# A nanobody against a Kitasatospora NUDIX domain protein

## The target surface

The nanobody covered a mixed surface on a NUDIX domain-containing protein from Kitasatospora. Strands, loops and helices there brought together leucines, prolines and a methionine, with acidic side chains among them.

Target sequence: MRAPARRSPGPSHDTGPGLHLSTPGGARASPGTKTPPGPTCPEQAPRTDPAEEPWAPHPATSYVLCTDPGDRLLIVQAAGIGTWHLPGGVVEAGESPLDAVRREAREELGLVLDLVPDDLLGTEWAQARREGARDRIVFLWAGPMLSAADTDRIALQERELSAWRWADTGEAQRLLHPAVAARIRTPLQWPGRVTYQETRNGRTDPP

Starting nanobody: QVQLQESGGGLVQAGGSLRLSCAASGNLDDILSLGWYRQAPGKEREFVAAINILGRTAYADSVKGRFTISRDNAKNTVYLQMNSLKPEDTAVYYCASGNLEYWGQGTQVTVSS

Predicted structure:
Amino acid sequence: MRAPARRSPGPSHDTGPGLHLSTPGGARASPGTKTPPGPTCPEQAPRTDPAEEPWAPHPATSYVLCTDPGDRLLIVQAAGIGTWHLPGGVVEAGESPLDAVRREAREELGLVLDLVPDDLLGTEWAQARREGARDRIVFLWAGPMLSAADTDRIALQERELSAWRWADTGEAQRLLHPAVAARIRTPLQWPGRVTYQETRNGRTDPP
Amino acid sequence: QVQLQESGGGLVQAGGSLRLSCAASGNLDDILSLGWYRQAPGKEREFVAAINILGRTAYADSVKGRFTISRDNAKNTVYLQMNSLKPEDTAVYYCASGNLEYWGQGTQVTVSS
């Protein structure tokens, strides 16, 4: 349940050792079958991964959990399909998950969130729910408690989102996809921890 | 089924300090934050400060820099440290859940000139 327009995979690009290839910078050096990555793969050479059979190129996604003083959660609605989710989206080429969630908050809502690494709430491996989709690594961040003034400054990105709202926990459980609702429940139950969890078949294992 | 119990109010001279406590008990499953509201005679109840279980805080502009809210998750207790008190801080202070469903009985804070 992510904003549809934000679903670009990371750079399709591999970092394949065989370089000679052309200043063509054209050759993509990334996607393909998986091979166990060598530790030196942070490489500068062919950055594409065309046939690395042994490793899975999981997309990363990054979301923020913002609250207000009224015990409500900030949720957004995808344009077109109308599903509700957290602000955030896919981590793009050249950025970290923290960079991505800051960018998404600005793009989707016009909010400048001064998030730092210590704001991480948890990570999750999420099994794909549809044929053809990829399993994902999810990063969830603690956003600020937003004031009424902050809320008044929200500028929704109408190209990708049709609405935003404050939702109390019961509303959020009804409006969000069950897997998303489960994702946010863990940090609320185990405050003060950075948690790891896995979701299979729509069910999230406790940390 | 939530109970909120305030303590720590009293009389203090201007420039002084007080620390309020709010202990929460009962079924807290749907309570994300606790906060303080205050009401002076003849005025509307106003927000003072709140803190949630993620440690995020919010303050009314009139108290920023003077009041600090904190939370002890193990004790389910929220504290309001009030420094540099002014006569206009005189009010009954209420602890409340963020959704405003649960309230304490209130504790009087009086700041004399």

All structures and outcomes here were computed rather than measured, and real binding may differ. Residues are numbered sequentially along each chain, not by an antibody scheme.

At the start, the binder's CDR1 loop met target Asp71, and its framework residue Phe47 rested on target Pro69. CDR2 spanned target Leu65, Leu121, Leu188, Asp119 and the stretch from Ala142 to Met145. A script chose the edits, and each trial was built on the running best.

## The polar contacts at target Asp71 and Asp119

Trial 1 made Ser33Lys/Ala58Met. Binder Ser33 had hydrogen-bonded to target Asp71 through both backbone and side chain, and Ala58 had rested against target Met145. The variant was dropped, with far worse predicted binding. It could not be placed reliably on the target, so its contacts were unknown. Either long side chain may have crowded a space that suited a small one.

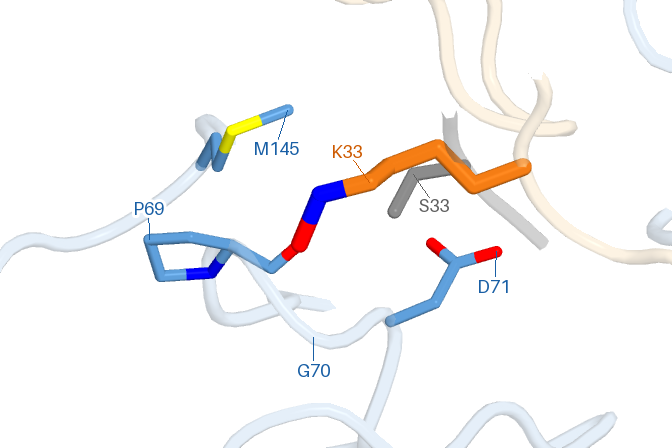
Ser33Lys near target Pro69, Gly70, Asp71 and Met145, with the old side chain gray, the new one orange and target residues blue. In every panel, a dashed line is a polar contact in that particular model; only those that persist from model to model count as bonds in the text.

Trial 2 made Arg56Pro/Thr57Pro in CDR2. Arg56 had formed a salt bridge with target Asp119, hydrogen-bonded to the backbone of target Ala142 and Gly143, and lain along that stretch as far as Met145, which binder Thr57 grazed. Modelled binding fell sharply. No dependable pose emerged. Proline can supply neither the charge nor the hydrogen-bond donors of arginine, and consecutive prolines may also have distorted the loop.

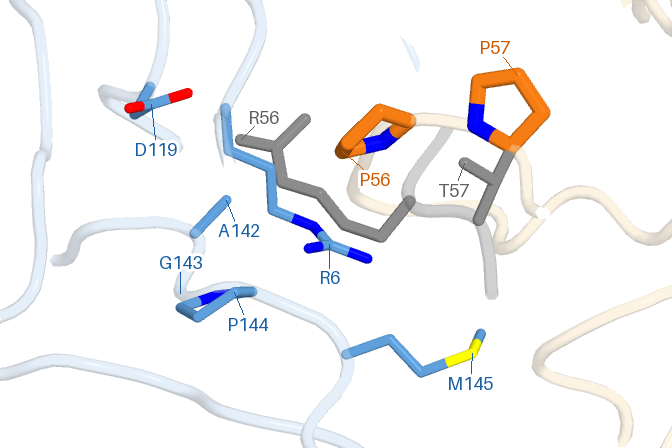
Arg56Pro/Thr57Pro with target Asp119 and Ala142 through Met145.

Trial 3 made Asp30Ala/Gly98Phe. Asp30 in CDR1 had lightly touched target Asp71 and Thr169, and Gly98 in CDR3 had skimmed the target's Pro69–Asp71 turn. Against the running best, the variant was predicted to bind more weakly. The binder shifted, bringing Ala30 against target Asp168 while Phe98 only brushed Pro69. Binder Asp29 gained a salt bridge to target Arg174 but neared the like charge of Asp168, and the backbone of binder Ile31 bonded to target Thr169. These gains apparently did not make up for binder Leu32 losing its hold on Asp71.

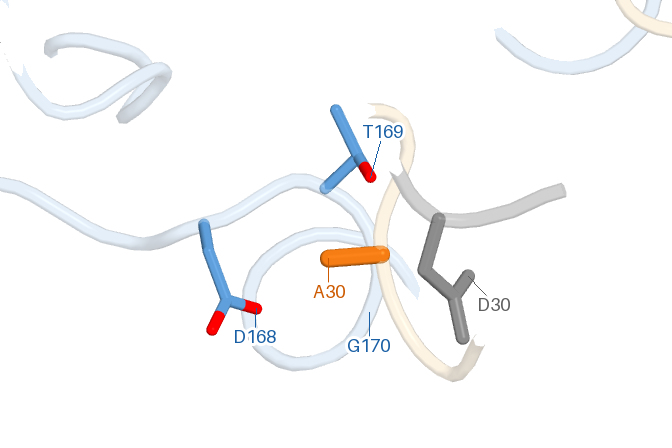
Asp30Ala with target Asp168, Thr169 and Gly170.

Trial 4, Ser33His/Gly98Tyr, replaced the serine bonded to target Asp71 and the glycine beside the same turn. The variant probably bound far worse, according to the prediction. Its position on the target was uncertain. There may have been too little room for a ring at either site.

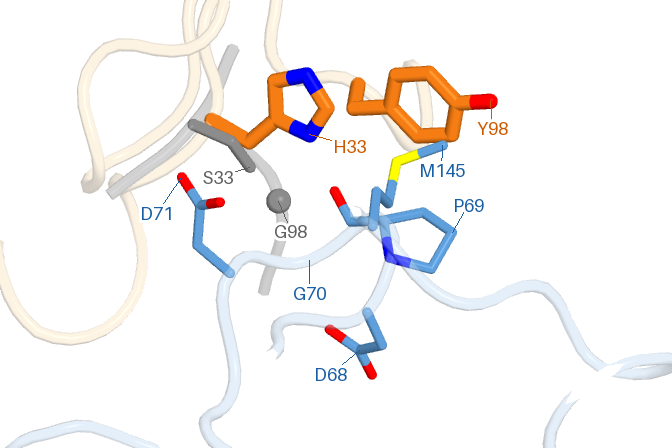
Ser33His/Gly98Tyr with target Asp68 through Asp71 and Met145.

Trial 5 made Ile51Gly/Arg56Leu. Ile51 had only grazed target Met145, whereas Arg56 had held target Asp119 and the backbone of Ala142 and Gly143. For this pair, computed binding was much lower. Leu56 made none of those polar bonds and scarcely reached the surface. Binder Ala50 lost contact with Met145, although Ser33 gained a hydrogen bond to the backbone of target Pro69. The missing salt bridge was a plausible cause, but glycine at position 51 may also have loosened CDR2.

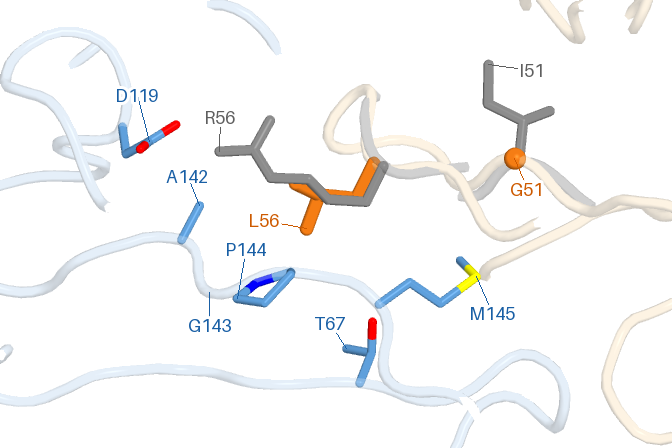
Ile51Gly/Arg56Leu with target Thr67, Asp119 and Ala142 through Met145.

Trial 6 made Leu32Ile/Arg56Lys. Leu32 had contacted target Asp71, Thr169 and Leu188, with a backbone hydrogen bond to Asp71, and Arg56 had paired with target Asp119. The variant was a keeper, predicted to bind better, and became the running best. Ile32 retained the contacts with Asp71 and Leu188. Lys56 kept the salt bridge without arginine's bonds to the target backbone, and binder Leu54 now reached target Ala142. This suggested that charge mattered more at position 56 than those hydrogen bonds, though neither edit could be credited alone.

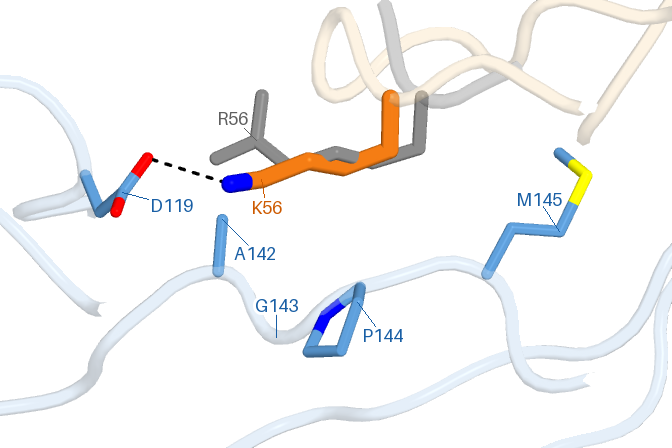
Arg56Lys with target Asp119 and Ala142 through Met145.

Trial 7 made Ile32His/Ser33Arg. Both old residues had hydrogen-bonded to target Asp71, and Ile32 had also leaned on target Leu188. The variant was discarded, as it was expected to bind far worse. The model found no trustworthy placement. As in trial 1, offering a positive charge near Asp71 was not enough, perhaps because of its bulk, and histidine may have been a poor partner for Leu188.

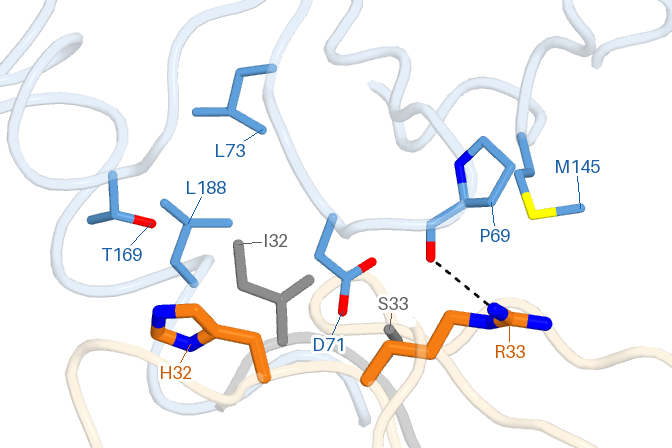
Ile32His/Ser33Arg with target Pro69, Asp71, Leu73 and Leu188.

## CDR3 beside the target's Pro69–Asp71 turn

Trial 8 made Gly98Ser alone, where the glycine had been in faint contact with the turn. Predicted binding dropped steeply. Ser98 formed a hydrogen bond to target Asp71, but the binder moved. Its Ile53 now engaged Asp71, while Ile32 lost both that residue and target Leu188. Even a small side chain here seemed to disturb the seating of CDR1, so the new hydrogen bond came at the expense of established contacts.

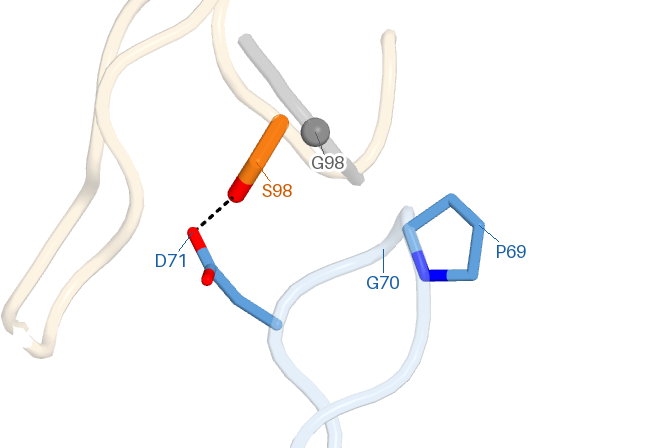
Gly98Ser with target Pro69, Gly70 and Asp71.

Trial 9 made Asp30Gly/Asn99Thr. Both old residues had brushed target Asp71, and Asn99 had also brushed target Gly70. Compared with the running best, the variant bound more tightly in the model, and both edits were carried forward. The new residues made the same marginal contacts, which did not explain the gain. Removing a negative charge near an acidic surface was one possible contribution.

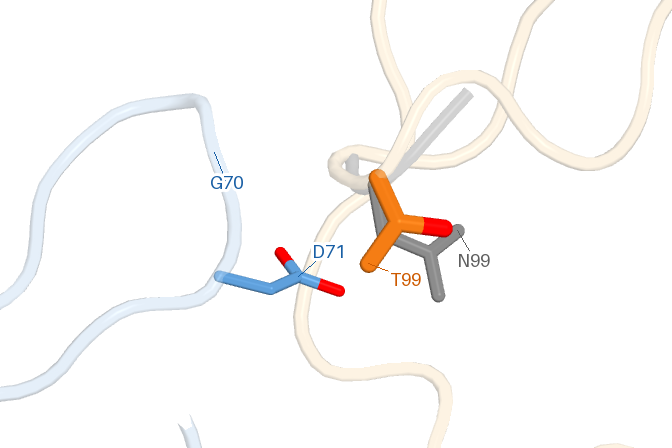
Asn99Thr with target Gly70 and Asp71.

## The leucine patch and neighbouring CDR1

Trial 10 made Leu54Phe. The leucine had sat in a hydrophobic patch formed by target Leu65, Leu121, Ala142 and Pro187. The variant was predicted to bind better and became the running best. Phe54 kept all those neighbours and added target Leu188. The gain belonged to this single edit, probably because the larger ring covered more of the nonpolar surface.

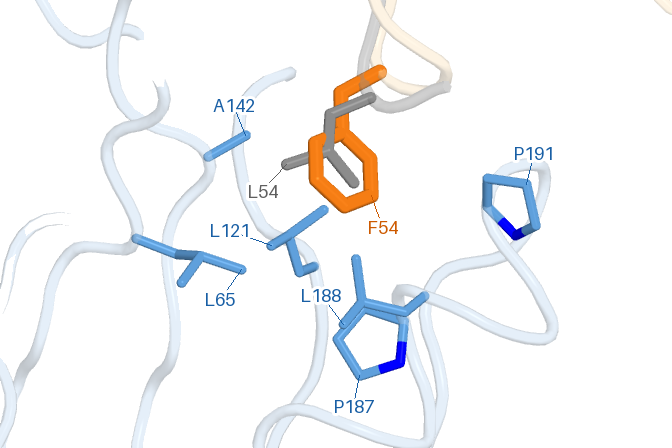
Leu54Phe with target Leu65, Leu121, Ala142, Pro187, Leu188 and Pro191.

Trial 11 made Ile32Met/Ser33Asp. Ile32 had touched target Asp71 and Leu188, and Ser33 by then hydrogen-bonded to the backbone of target Pro69 as well as to Asp71. For these edits, modelled binding was far lower. Met32 extended to target Arg72, Leu73 and Thr169, and Asp33 bonded to the backbone of target Gly70 and Asp71. However, Asp33 also put its negative charge close to target Asp68 and Asp71, and that repulsion likely outweighed the added contacts.

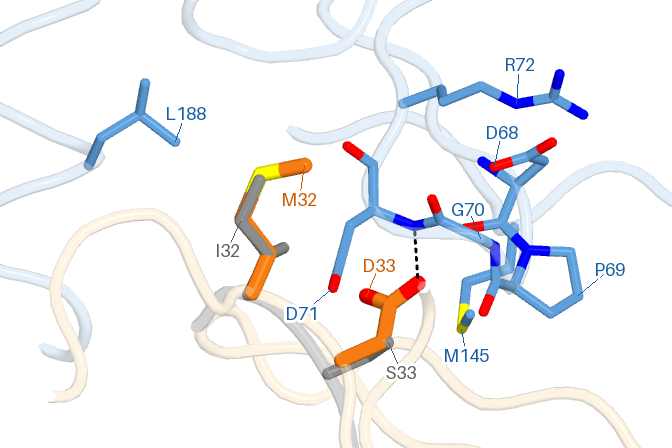
Ile32Met/Ser33Asp with target Asp68 through Arg72, Met145 and Leu188.

Trial 12, Ile32Phe/Gly98Ala, changed the isoleucine lying against target Asp71 and Leu188 and the glycine skimming the turn. The variant was set aside, with worse predicted binding. Phe32 preserved the isoleucine's contacts and added target Thr169, while Ala98 pressed against target Gly70 and Asp71. Binder Ser33 and Phe47 lost their respective hydrogen bond and contact with target Pro69, suggesting that the extra bulk had eased the binder off that part of the turn.

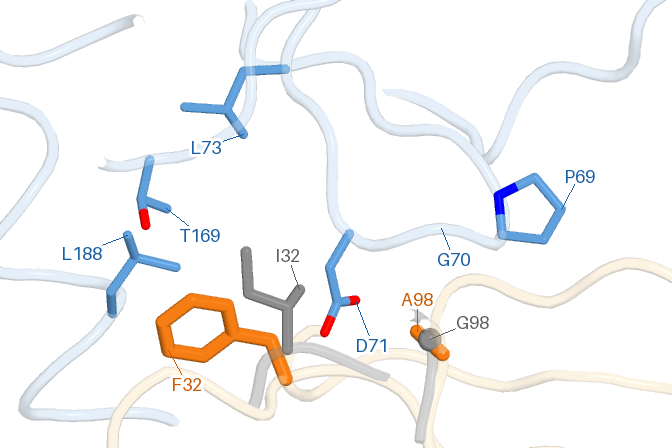
Ile32Phe/Gly98Ala with target Pro69 through Asp71, Leu73, Thr169 and Leu188.

Trial 13 made Ile32Leu/Phe54Val. Ile32 had met target Asp71 and Leu188, and Phe54 had spanned the leucine patch. Computed binding fell a long way. Leu32 resumed its starting contacts, but Val54 reached only target Leu121, and binder Ile53 lost target Pro191. Valine was probably too short to cover the patch, in line with trial 10, although the reversion at position 32 may have contributed.

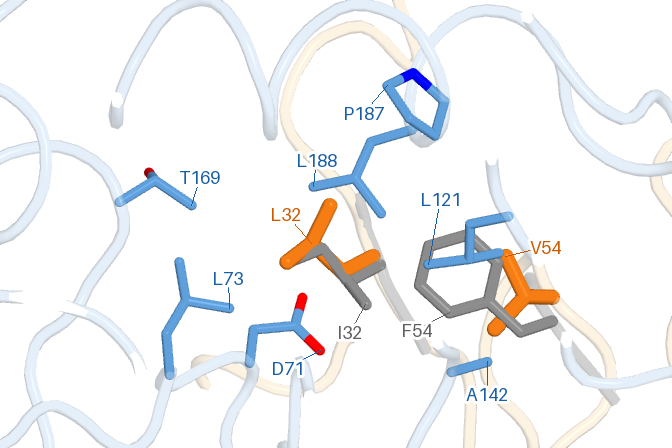
Ile32Leu/Phe54Val with target Asp71, Leu121, Ala142, Pro187 and Leu188.

## The CDR1 and CDR3 rim

Trial 14 made Gly30Ile/Gly98Arg. Gly30 had just reached target Asp71, and Gly98 had lain lightly beside the turn. Relative to the running best, the variant was expected to bind more weakly. Ile30 settled against target Leu188 and Gln189, while Arg98 merely grazed target Gly70. Binder Ile32 traded its close fit against Asp71 for target Thr67, Leu73 and Thr169, and Ser33 lost its side-chain hydrogen bonds to Pro69 and Asp71. The new contacts apparently could not replace those bonds.

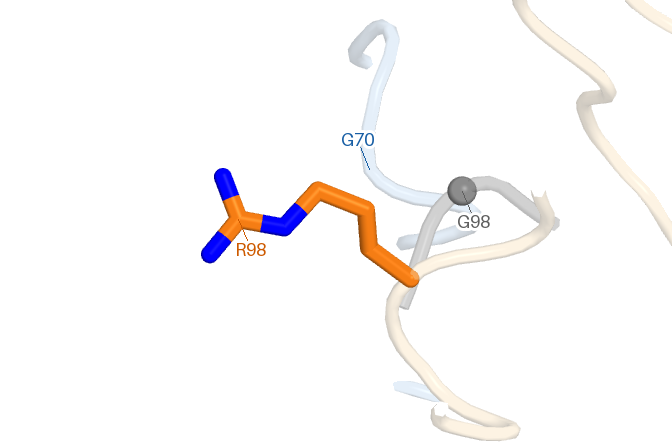
Gly98Arg beside target Gly70, with the old binder laid onto the new pose.

Trial 15 made Ile31Lys/Gly98Ala. Ile31 had made slight contact with target Asp71, as had Gly98 with the turn. For this variant, predicted binding was much lower. The binder adopted a different pose, with Lys31 against target Pro191 and Ala98 against target Pro69 and Met145. Either edit could have been responsible, but the result fitted the other losses seen when Gly98 was replaced.

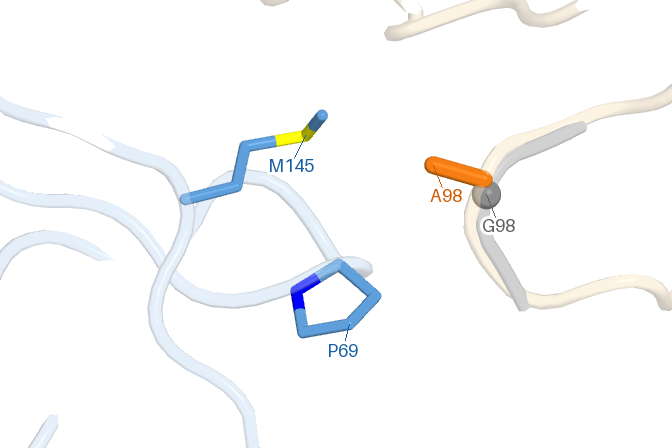
Gly98Ala with target Pro69 and Met145, with the old binder laid onto the new pose.

## The whole interface

The overall best was the design from trial 10, carrying Asp30Gly/Leu32Ile/Leu54Phe/Arg56Lys/Asn99Thr. It was predicted to bind far better than the start, and its interface was modelled with confidence.

Final nanobody: QVQLQESGGGLVQAGGSLRLSCAASGNLDGIISLGWYRQAPGKEREFVAAINIFGKTAYADSVKGRFTISRDNAKNTVYLQMNSLKPEDTAVYYCASGTLEYWGQGTQVTVSS

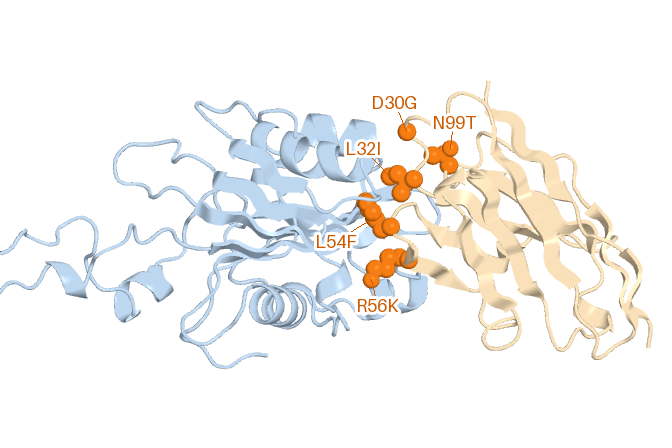
The final complex, with the target pale blue, the binder pale orange and side chains that differ from the start as orange spheres.

The predictions favored a large hydrophobic side chain at binder position 54, where phenylalanine covered the leucine patch, and a positive charge at 56, facing target Asp119. At the target's Pro69–Asp71 turn, they favored isoleucine at 32, a small, neutral, hydrogen-bonding serine at 33 and glycine at 98. Gly30 and Thr99 helped as a pair for unclear reasons, with Thr99 resting against Asp71 in the final model.

Other binder residues supported these positions. Phe47 met target Pro69, Ala50 and Ala58 met Met145, Asn52 hydrogen-bonded to Thr67, and Ile53 lay against Leu188 and Pro191. No trial isolated their preferences.

The predictions disfavored designs with bulky or charged residues at 33, any tested replacement of Gly98, valine at 54 or an uncharged residue at 56, though most of that evidence came from paired edits. Added contacts did not improve predicted binding when they cost CDR1 its hydrogen bonds to the target's turn.